The target is the Group II intron maturase-specific domain-containing protein from Hyphomicrobiales.

Target sequence: MPLTPRQRLRSIRQTIRSWRLGSTRNHWRLEELAKLIDPVVQGWLNYYGRFYRTECVNVLRHVNDALARWTRRKYKRLKGRKVASVYWLGRLAQRDPNLLYLWRVGIRPAAGR

Starting minibinder sequence: MVEEILEEILERIREVLGEDAKMVIEEMYEAGENIEDEGERYMKIIDFALKVLSQWAYDEDDPDREKAESIKELIEELRDILIAQKEAEQ

Here is the predicted structure of the unmutated complex.
């Protein structure tokens, strides 16, 4: 029996976790992460974005959370700094929204003030 | 009274945010900067803190998620006290 759209949305969170951005990919550049992430996120938004847009966007916020964990492992100045790492990414996404498909379509970390 | 409530909020922010707290507290006061009305200024400061905690509290993999959510709820209660006090003063 095929999964319902809501059941498939729950599996999105597991797929994001499976990327292990906060544990095993701290040597990767963001461009390398984008090559992993962008096709999958684009597929999810294309499939779910018409009828489950709010729910899909909320689940996709977890990609930005995983990226924040990645920055905390990659950059010593961000280690242990949950808010600063989110803001660092948010400001990067404002300056350069084309670095990730997710950011280009407007799903971006908070940038602080 | 308002100052006592704000100091309690600042202490909870320090407790949950650790090394981030100094930066966030500075941003809280900046959010209220140039607001002439004291009540509006404090509300802006508090709302900024709640926004920060809400964004952080939704990270399901963060071990401090429940602590941040609990402190956010406490700050919301303190804000409600301030609102009630302001309304009573007319």
């Amino acid at each position: 029996m095929p999964l319902t759209p809501r059941q498939r949305l729950r599996s999105i969170r597991q797929t994001i976790r499976s990327w292990r951005l906060g544990s095993t990919r701290n040597h990767w550049r963001l461009e390398e992460l984008a090559k992993l992430i962008d096709p999958v996120v684009q597929g999810w938004l294309n499939y779910y974005g018409r009828f489950y847009r709010t729910e899909c966007v909320n689940v996709l916020r977890h990609v930005n959370d995983a990226l924040a964990r990645w920055t905390r492992r990659k950059y010593k100045r961000l280690k242990g700094r949950k808010v600063a790492s989110v803001y660092w990414l948010g400001r990067l996404a404002q300056r350069d929204p084309n670095l990730l498909y997710l950011w280009r379509v407007g799903i971006r970390p908070a940038a602080g003030r | 009274m308002v100052e006592e409530i704000l100091e309690e909020i600042l202490e909870r922010i320090r407790e949950v945010l650790g090394e981030d707290a100094k930066m966030v507290i500075e941003e809280m006061y900046e959010a209220g900067e140039n607001i002439e009305d004291e009540g509006e200024r404090y509300m802006k400061i508090i709302d900024f803190a709640l926004k920060v905690l809400s964004q952080w509290a939704y990270d399901e993999d963060d071990p401090d998620r429940e602590k941040a959510e609990s402190i956010k709820e406490l700050i919301e209660e303190l804000r409600d006290i301030l609102i009630a006090q302001k309304e009573a003063e007319q």

All structures and binding effects described here are computed predictions, and none has been measured.

Q: Is the candidate with L17P in binder helix 1 and A31E in helix 2 likely to gain or lose affinity for the target?

A: It is predicted to lose affinity, so the starting design remains the current lead. Neither design can be placed reliably on the target, which leaves no contacts to compare. Proline tends to disrupt helices and may do so here, but its effect cannot be separated from that of the added negative charge.

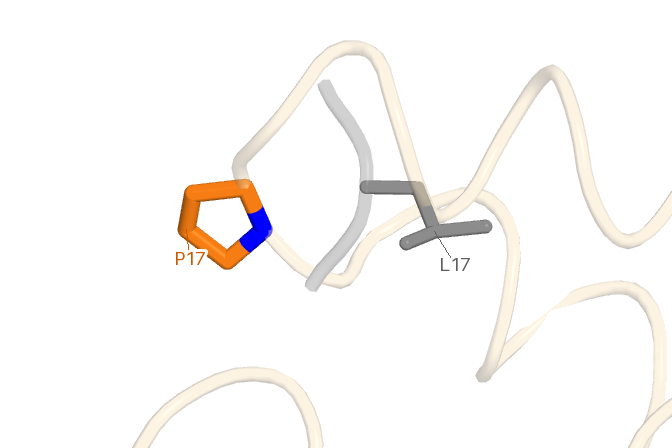
L17P, with the earlier binder overlaid on the candidate's pose, the old side chain gray and the new one orange; target residues, blue in close-ups, are too distant to appear here. Here and below, any dashes link polar atoms that lie close in one sampled model; the text follows the consensus of the predictions, so the two can differ.

Q: V24E, in binder helix 2, would impair recognition of the target. True?

A: True, recognition is predicted to be impaired. With no dependable pose for either design, the reason is a guess: charged glutamate may fit poorly where the small, hydrophobic valine sits. The current lead keeps Val24.

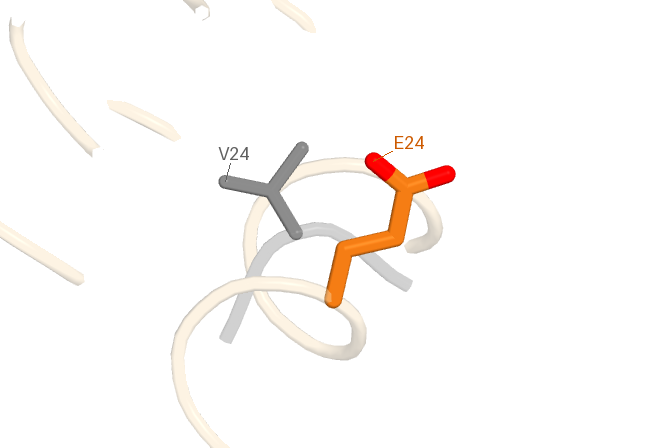
V24E, with the earlier binder overlaid on the candidate's pose and no target residue near enough to draw.

Q: After E19Q in a loop and M23W in helix 2, how well does this binder bind?

A: Less well than before, according to the prediction, and both mutations are dropped. One removes a negative charge, while the other replaces a flexible side chain with a bulky ring system. The binding geometry is too uncertain to show which matters.

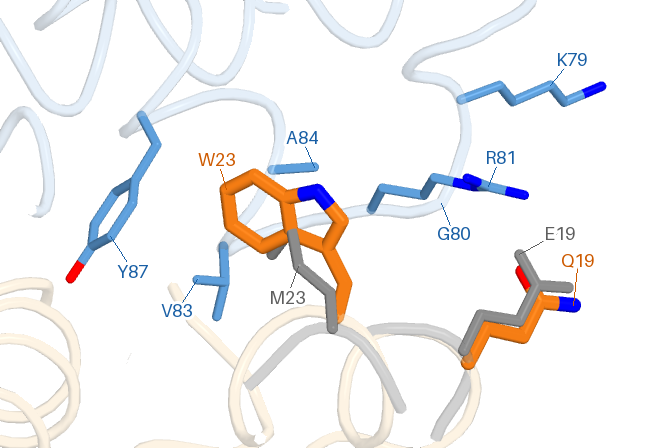
M23W and E19Q, shown with target residues including Arg81, Val83 and Tyr87.

Q: Would you expect the candidate with V24M and A31M, both in binder helix 2, to keep, gain or lose binding?

A: It is expected to lose binding, so the current lead stands. Both positions receive a longer hydrophobic side chain, with no trustworthy contacts before or after. Taken with V24E, this may suggest that valine suits position 24, although A31M could equally be responsible.

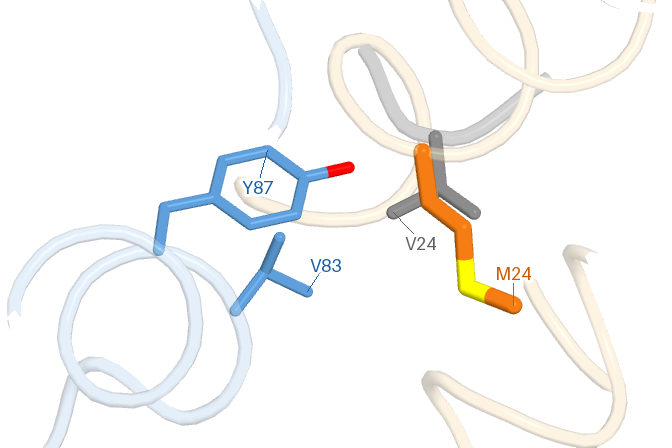
V24M in an overlay of the two binders, with target Val83 and Tyr87.

Q: Is the combination of E27N in binder helix 2 and D59E in a loop deleterious to binding?

A: No, it is predicted to be about neutral, and the current lead is retained. E27N swaps an acid for a shorter, neutral amide, while D59E lengthens an acid. Without a settled pose, two negligible effects cannot be told apart from two that cancel.

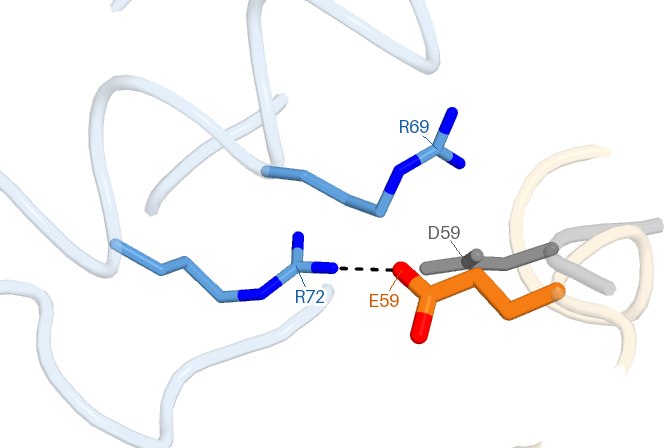
D59E in an overlay of the two binders, with target Arg69 and Arg72.

Q: Is the candidate with E60Y, in the loop after binder helix 3, likely to gain or lose affinity?

A: Likely neither; predicted affinity holds, and Glu60 stays in the current lead. Replacing an acid with an aromatic ring is a substantial chemical change, but neither complex is defined well enough to explain why it matters so little.

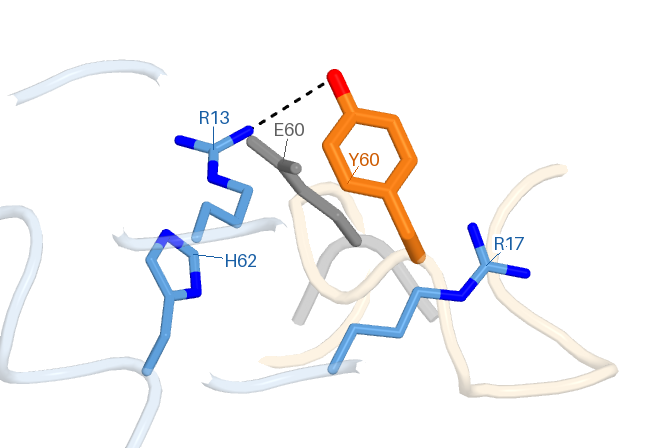
E60Y, shown with target Arg13, Arg17 and His62.

Q: D61P, in that same binder loop, would impair recognition of the target. True?

A: True, modelled recognition suffers, and Asp61 is kept. Proline restricts the backbone and removes a negative charge that could attract this arginine-rich target. Either might account for the loss, though there is no reliable pose to check against.

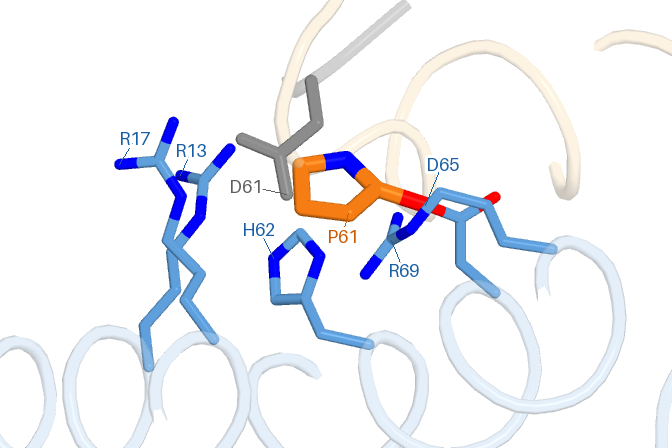
D61P, shown with target residues including Arg17, Asp65 and Arg69.

Q: After E27V in helix 2, how well does this binder bind?

A: It is predicted to bind less well than the current lead and is set aside. Its placement on the target is unresolved. Since asparagine here is tolerated alongside D59E, valine's lack of a polar group or its branched shape is a more plausible cause than the lost charge.

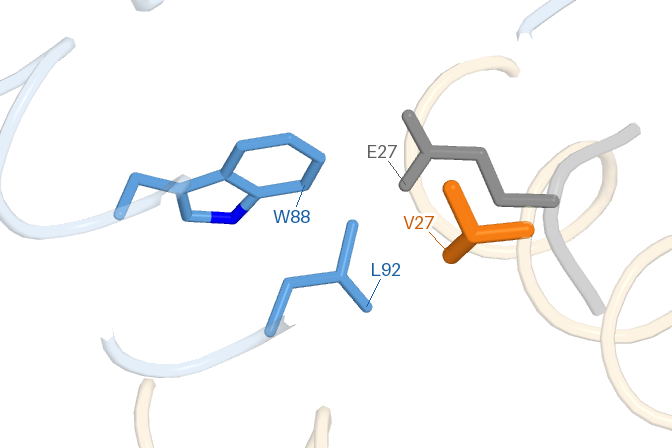
E27V in an overlay of the two binders, with target Trp88 and Leu92.

Q: Should the candidate with D20Q in binder helix 2 and W56D in helix 3 be expected to keep, gain or lose binding?

A: It is expected to lose binding, and neither mutation is carried forward. Exchanging tryptophan for aspartate gives up a broad hydrophobic surface, which could serve either the fold or the interface. There are no firm contacts to test this idea, and D20Q may contribute.

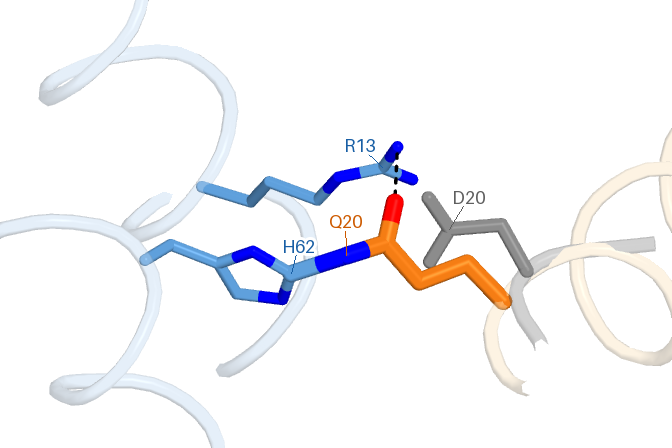
D20Q in an overlay of the two binders, with target Arg13 and His62.

Q: Is D20Y in binder helix 2, together with D64Y in a loop, deleterious to binding?

A: Yes, the pair is predicted to be deleterious, so the starting design is still the current lead. Both mutations replace a small acid with a large, neutral ring. Reduced attraction to a positively charged target is one possible reason, but the poses are too uncertain to confirm it.

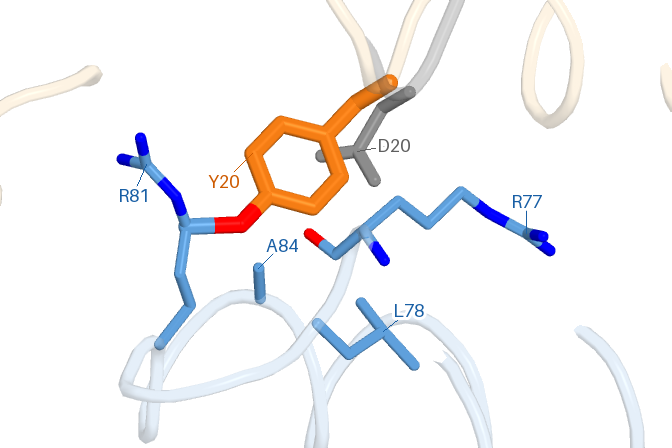
D20Y in an overlay of the two binders, with target Arg77, Leu78, Arg81 and Ala84.

Q: Is the candidate with A31R in binder helix 2 and K51Q in helix 3 likely to gain or lose affinity?

A: It is predicted to gain affinity and becomes the current lead, with both mutations carried forward. The binder now has a defined position on the target. Its Gln51 rests against target Arg61, while its Arg31 only grazes target Ala111. A lysine at position 51 would bring positive charge near Arg61, so neutral glutamine may relieve a repulsion. Neither mutation is tested alone, however, and the credit belongs to the pair.

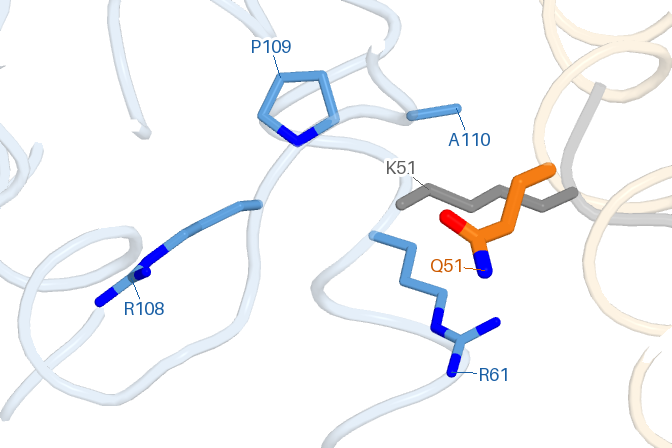
K51Q in an overlay of the two binders, with target Arg61, Arg108, Pro109 and Ala110.

Q: E27N alone, in helix 2 of the current lead, would impair recognition of the target. True?

A: Not true; predicted recognition improves greatly, and this candidate becomes the current lead. Binder Glu27 lies against target Gly112. Asn27 keeps that contact and also meets target Tyr87, both packing against it and forming a hydrogen bond. The shorter, neutral amide seems to fit better beside the tyrosine. The same mutation makes little difference when paired with D59E in the starting design, so its benefit may depend on Arg31 and Gln51, or D59E may mask it.

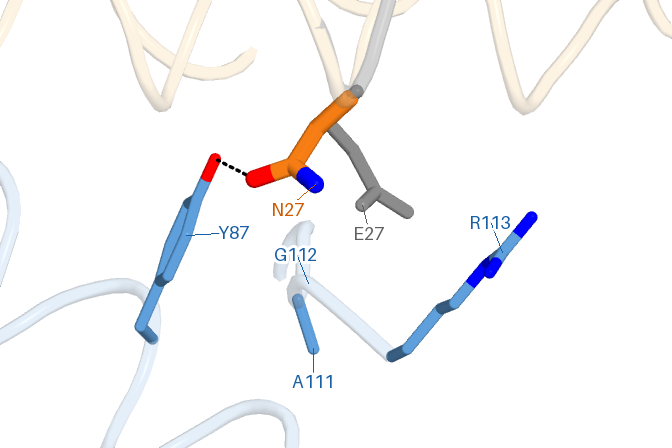
E27N, shown with target Tyr87, Ala111, Gly112 and Arg113.

Q: After E30K and R31N, both in helix 2, how well does this binder bind?

A: Far less well than before, by prediction, so the current lead is unchanged. In the lead, binder Glu30 forms a salt bridge with target Arg113, and binder Arg31 hydrogen-bonds to the backbone of target Ala111. The candidate has no clear binding position. Lysine would turn an attraction into a repulsion, and asparagine may be too short to reach the backbone. Either or both could explain the loss.

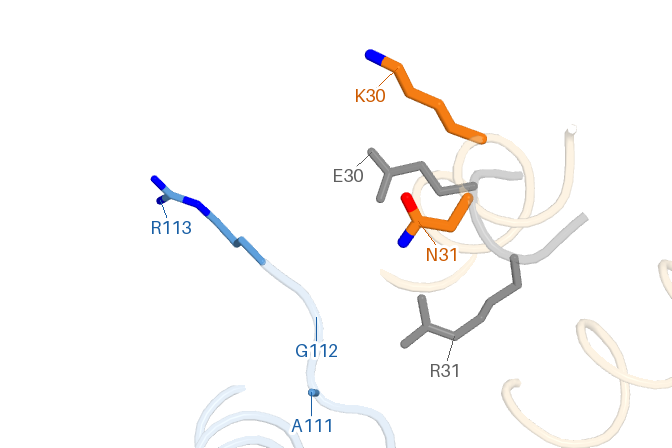
R31N and E30K, shown with target Ala111, Gly112 and Arg113.

Q: Would you expect the candidate with Y58I, in binder helix 3, to keep, gain or lose binding?

A: It is expected to lose a great deal of binding and is discarded. Binder Tyr58 lies against target Arg17, Asp65, Ala66 and Arg69, and its backbone hydrogen-bonds to Arg17. Ile58 loses touch with Arg17 while keeping the other neighbours. Farther away, the hydrogen bond from binder Arg31 to target Ala111 also disappears. Isoleucine is probably too small to span the surface that an aromatic ring covers, and the whole binder may shift as a result.

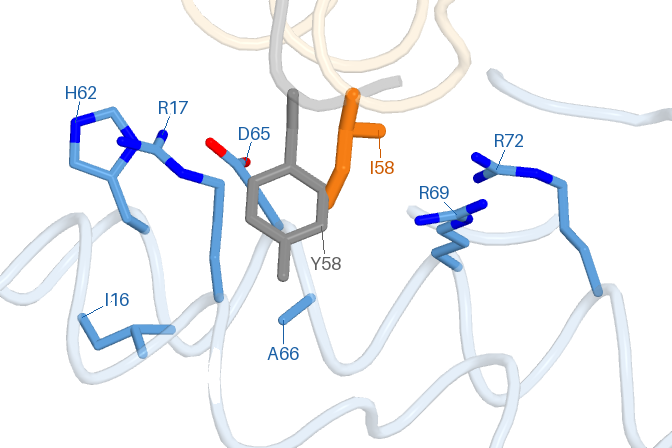
Y58I, shown with target residues including Arg17, Asp65, Ala66 and Arg69.

Q: Is the combination of Q55N and Y58W, both in binder helix 3, deleterious to binding?

A: No; it is predicted to be advantageous, and both mutations enter the current lead. Binder Trp58 retains the tyrosine's contacts with target Arg17, Asp65 and Ala66, including the backbone hydrogen bond, and trades Arg69 for Ile16 and His62. Binder Asn55 still hydrogen-bonds to target Arg72 and touches Val86, but gives up glutamine's hydrogen bond to Asp65 and its contact with Lys82. Elsewhere, binder Leu17 now meets target Val83. The larger ring plausibly covers this helical surface more fully, though the gain cannot be assigned to either mutation alone.

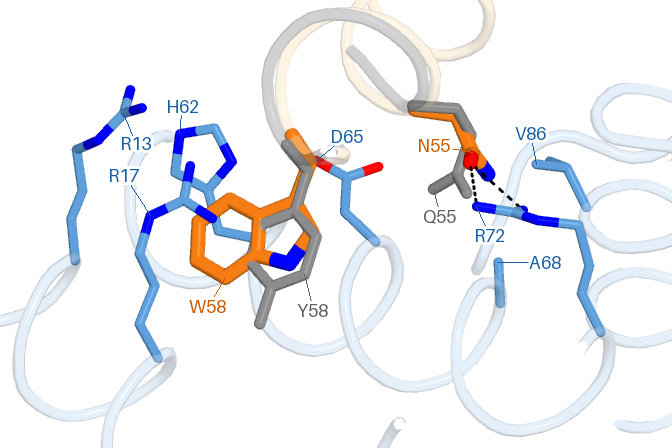
Y58W and Q55N, shown with target residues including Arg17, His62, Asp65, Arg72 and Val86.

Q: Is the candidate with D47Y and W58N, both in binder helix 3, likely to gain or lose affinity?

A: It is predicted to lose affinity sharply, and the current lead stands. D47Y removes the acid that forms a salt bridge with target Arg61. W58N puts a small polar group in place of the rings that stretch from target Ile16 to Ala66. The candidate can no longer be positioned reliably, perhaps because it gives up charge pairing and broad packing at once.

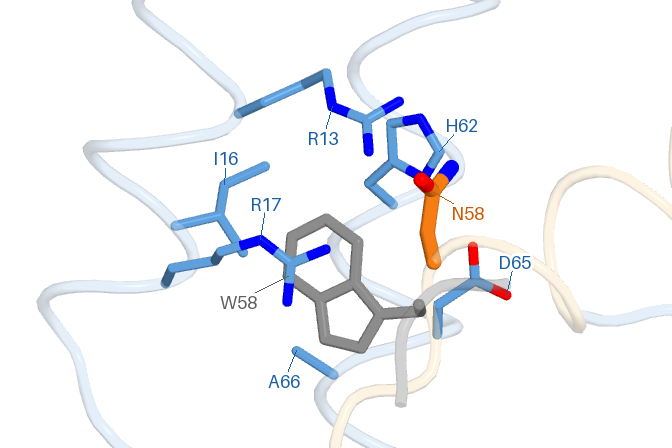
W58N, with the candidate overlaid on the earlier pose and target residues including Ile16, Arg17, His62 and Ala66.

Q: R31A in binder helix 2, combined with W58Y in helix 3, would impair recognition of the target. True?

A: True, predicted recognition is severely impaired, and neither mutation is kept. Alanine cannot supply the arginine's hydrogen bond to the backbone of target Ala111, and neither Ala31 nor Tyr58 stays in consistent contact with the target. Tyrosine packs well at position 58 in an earlier lead, which casts suspicion on R31A. That lead has Gln55, however, so tyrosine might also pair poorly with Asn55.

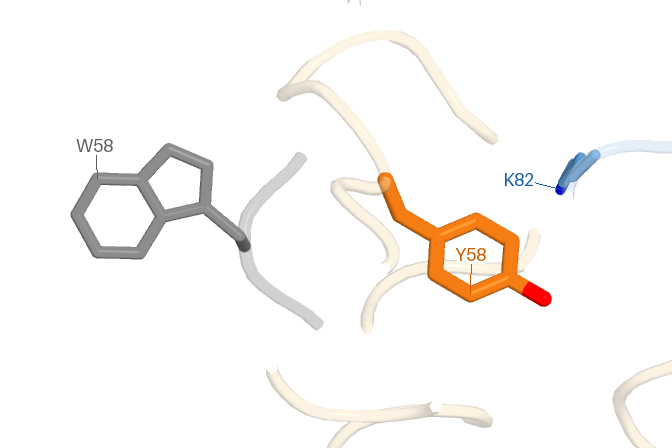
W58Y in an overlay of the two binders, with target Lys82.

Q: After N55Q in helix 3 and D62T in the following loop, how well does this binder bind?

A: It is predicted to bind far less well, so the current lead is retained. There, binder Asn55 engages target Arg72 and Val86, and binder Asp62 lies against target Lys82 in a salt bridge. The candidate's pose is uncertain. Glutamine at position 55 reaches Arg72 in an earlier lead, so the lost charge at position 62 is the likelier cause, although glutamine could fit less well beside Trp58.

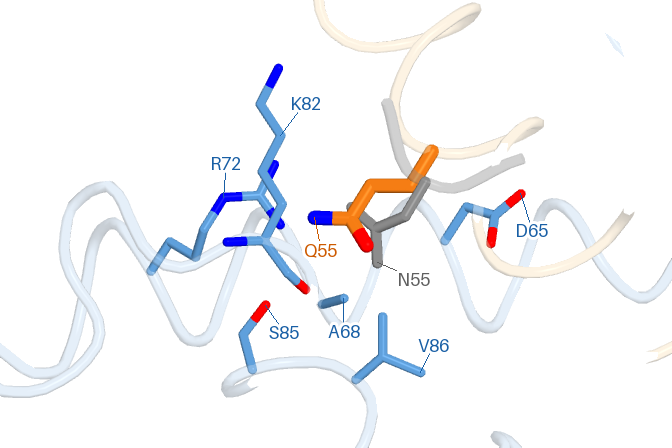
N55Q, shown with target residues including Asp65, Arg72, Lys82 and Val86.

Q: Should the candidate with N55Y in binder helix 3 and D62G in the loop be expected to keep, gain or lose binding?

A: It is expected to lose binding heavily and does not replace the current lead. No dependable pose remains in which to look for the contacts with target Arg72, Val86 and Lys82. Tyrosine may crowd the space that asparagine fills, while glycine removes the acid and may loosen the loop. Both candidates lacking binder Asp62 fare much worse, which suggests that its salt bridge matters, but both also change position 55.

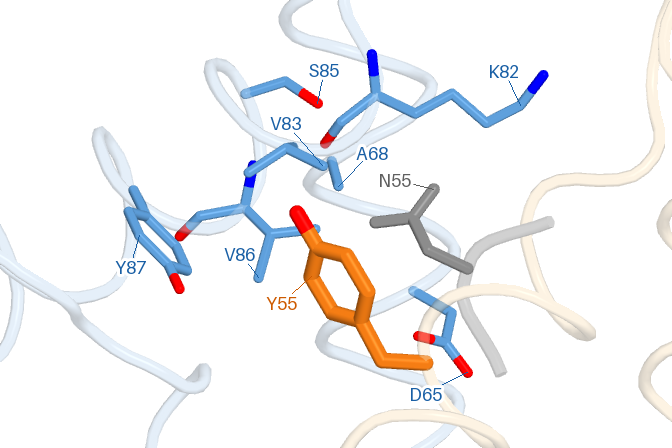
N55Y, with the candidate overlaid on the earlier pose and target residues including Asp65, Lys82, Val86 and Tyr87.

The best design overall carries E27N, A31R, K51Q, Q55N and Y58W. It is predicted to bind far better than the starting design, and its interface is modelled with confidence.

Final sequence: MVEEILEEILERIREVLGEDAKMVIENMYERGENIEDEGERYMKIIDFALQVLSNWAWDEDDPDREKAESIKELIEELRDILIAQKEAEQ

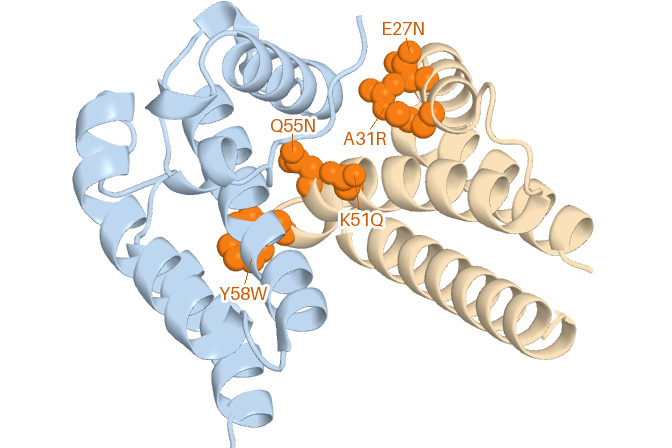
The whole final complex, with the target pale blue, the binder pale orange and the side chains that differ from the start shown as orange spheres.

Against this target, the predictions favor a binder that combines aromatic packing with neutral amides and well-placed acids. On binder helix 3, they favor a large aromatic at position 58, with tryptophan alongside Asn55 ranking best. The rings cover target Ile16, Arg17, His62, Asp65 and Ala66, while binder Asn55 and Ser54 hydrogen-bond to target Arg72 and Asp65, respectively. Facing target Arg61, the preferred arrangement is an acid at binder position 47 and a neutral amide at 51.

On helix 2, the predictions favor asparagine at position 27 for target Tyr87, the only gain traced to a single mutation, and a long hydrogen-bond donor such as arginine at 31 for the backbone of target Ala111. Binder Leu17, Met23, Val24, Phe48 and Trp56 supply hydrophobic packing around target Val83 and Tyr87. In the binder loop, acids at positions 59 to 62 pair with target Arg17, Arg69, Arg72 and Lys82.

The predictions argue against smaller, nonaromatic side chains at binder position 58, glutamate at 24, valine at 27 and proline at 61. They also discourage giving up Arg31, Asp47, Trp56 or Asp62, or reversing the charge at position 30, though that advice rests on paired mutations and is less certain.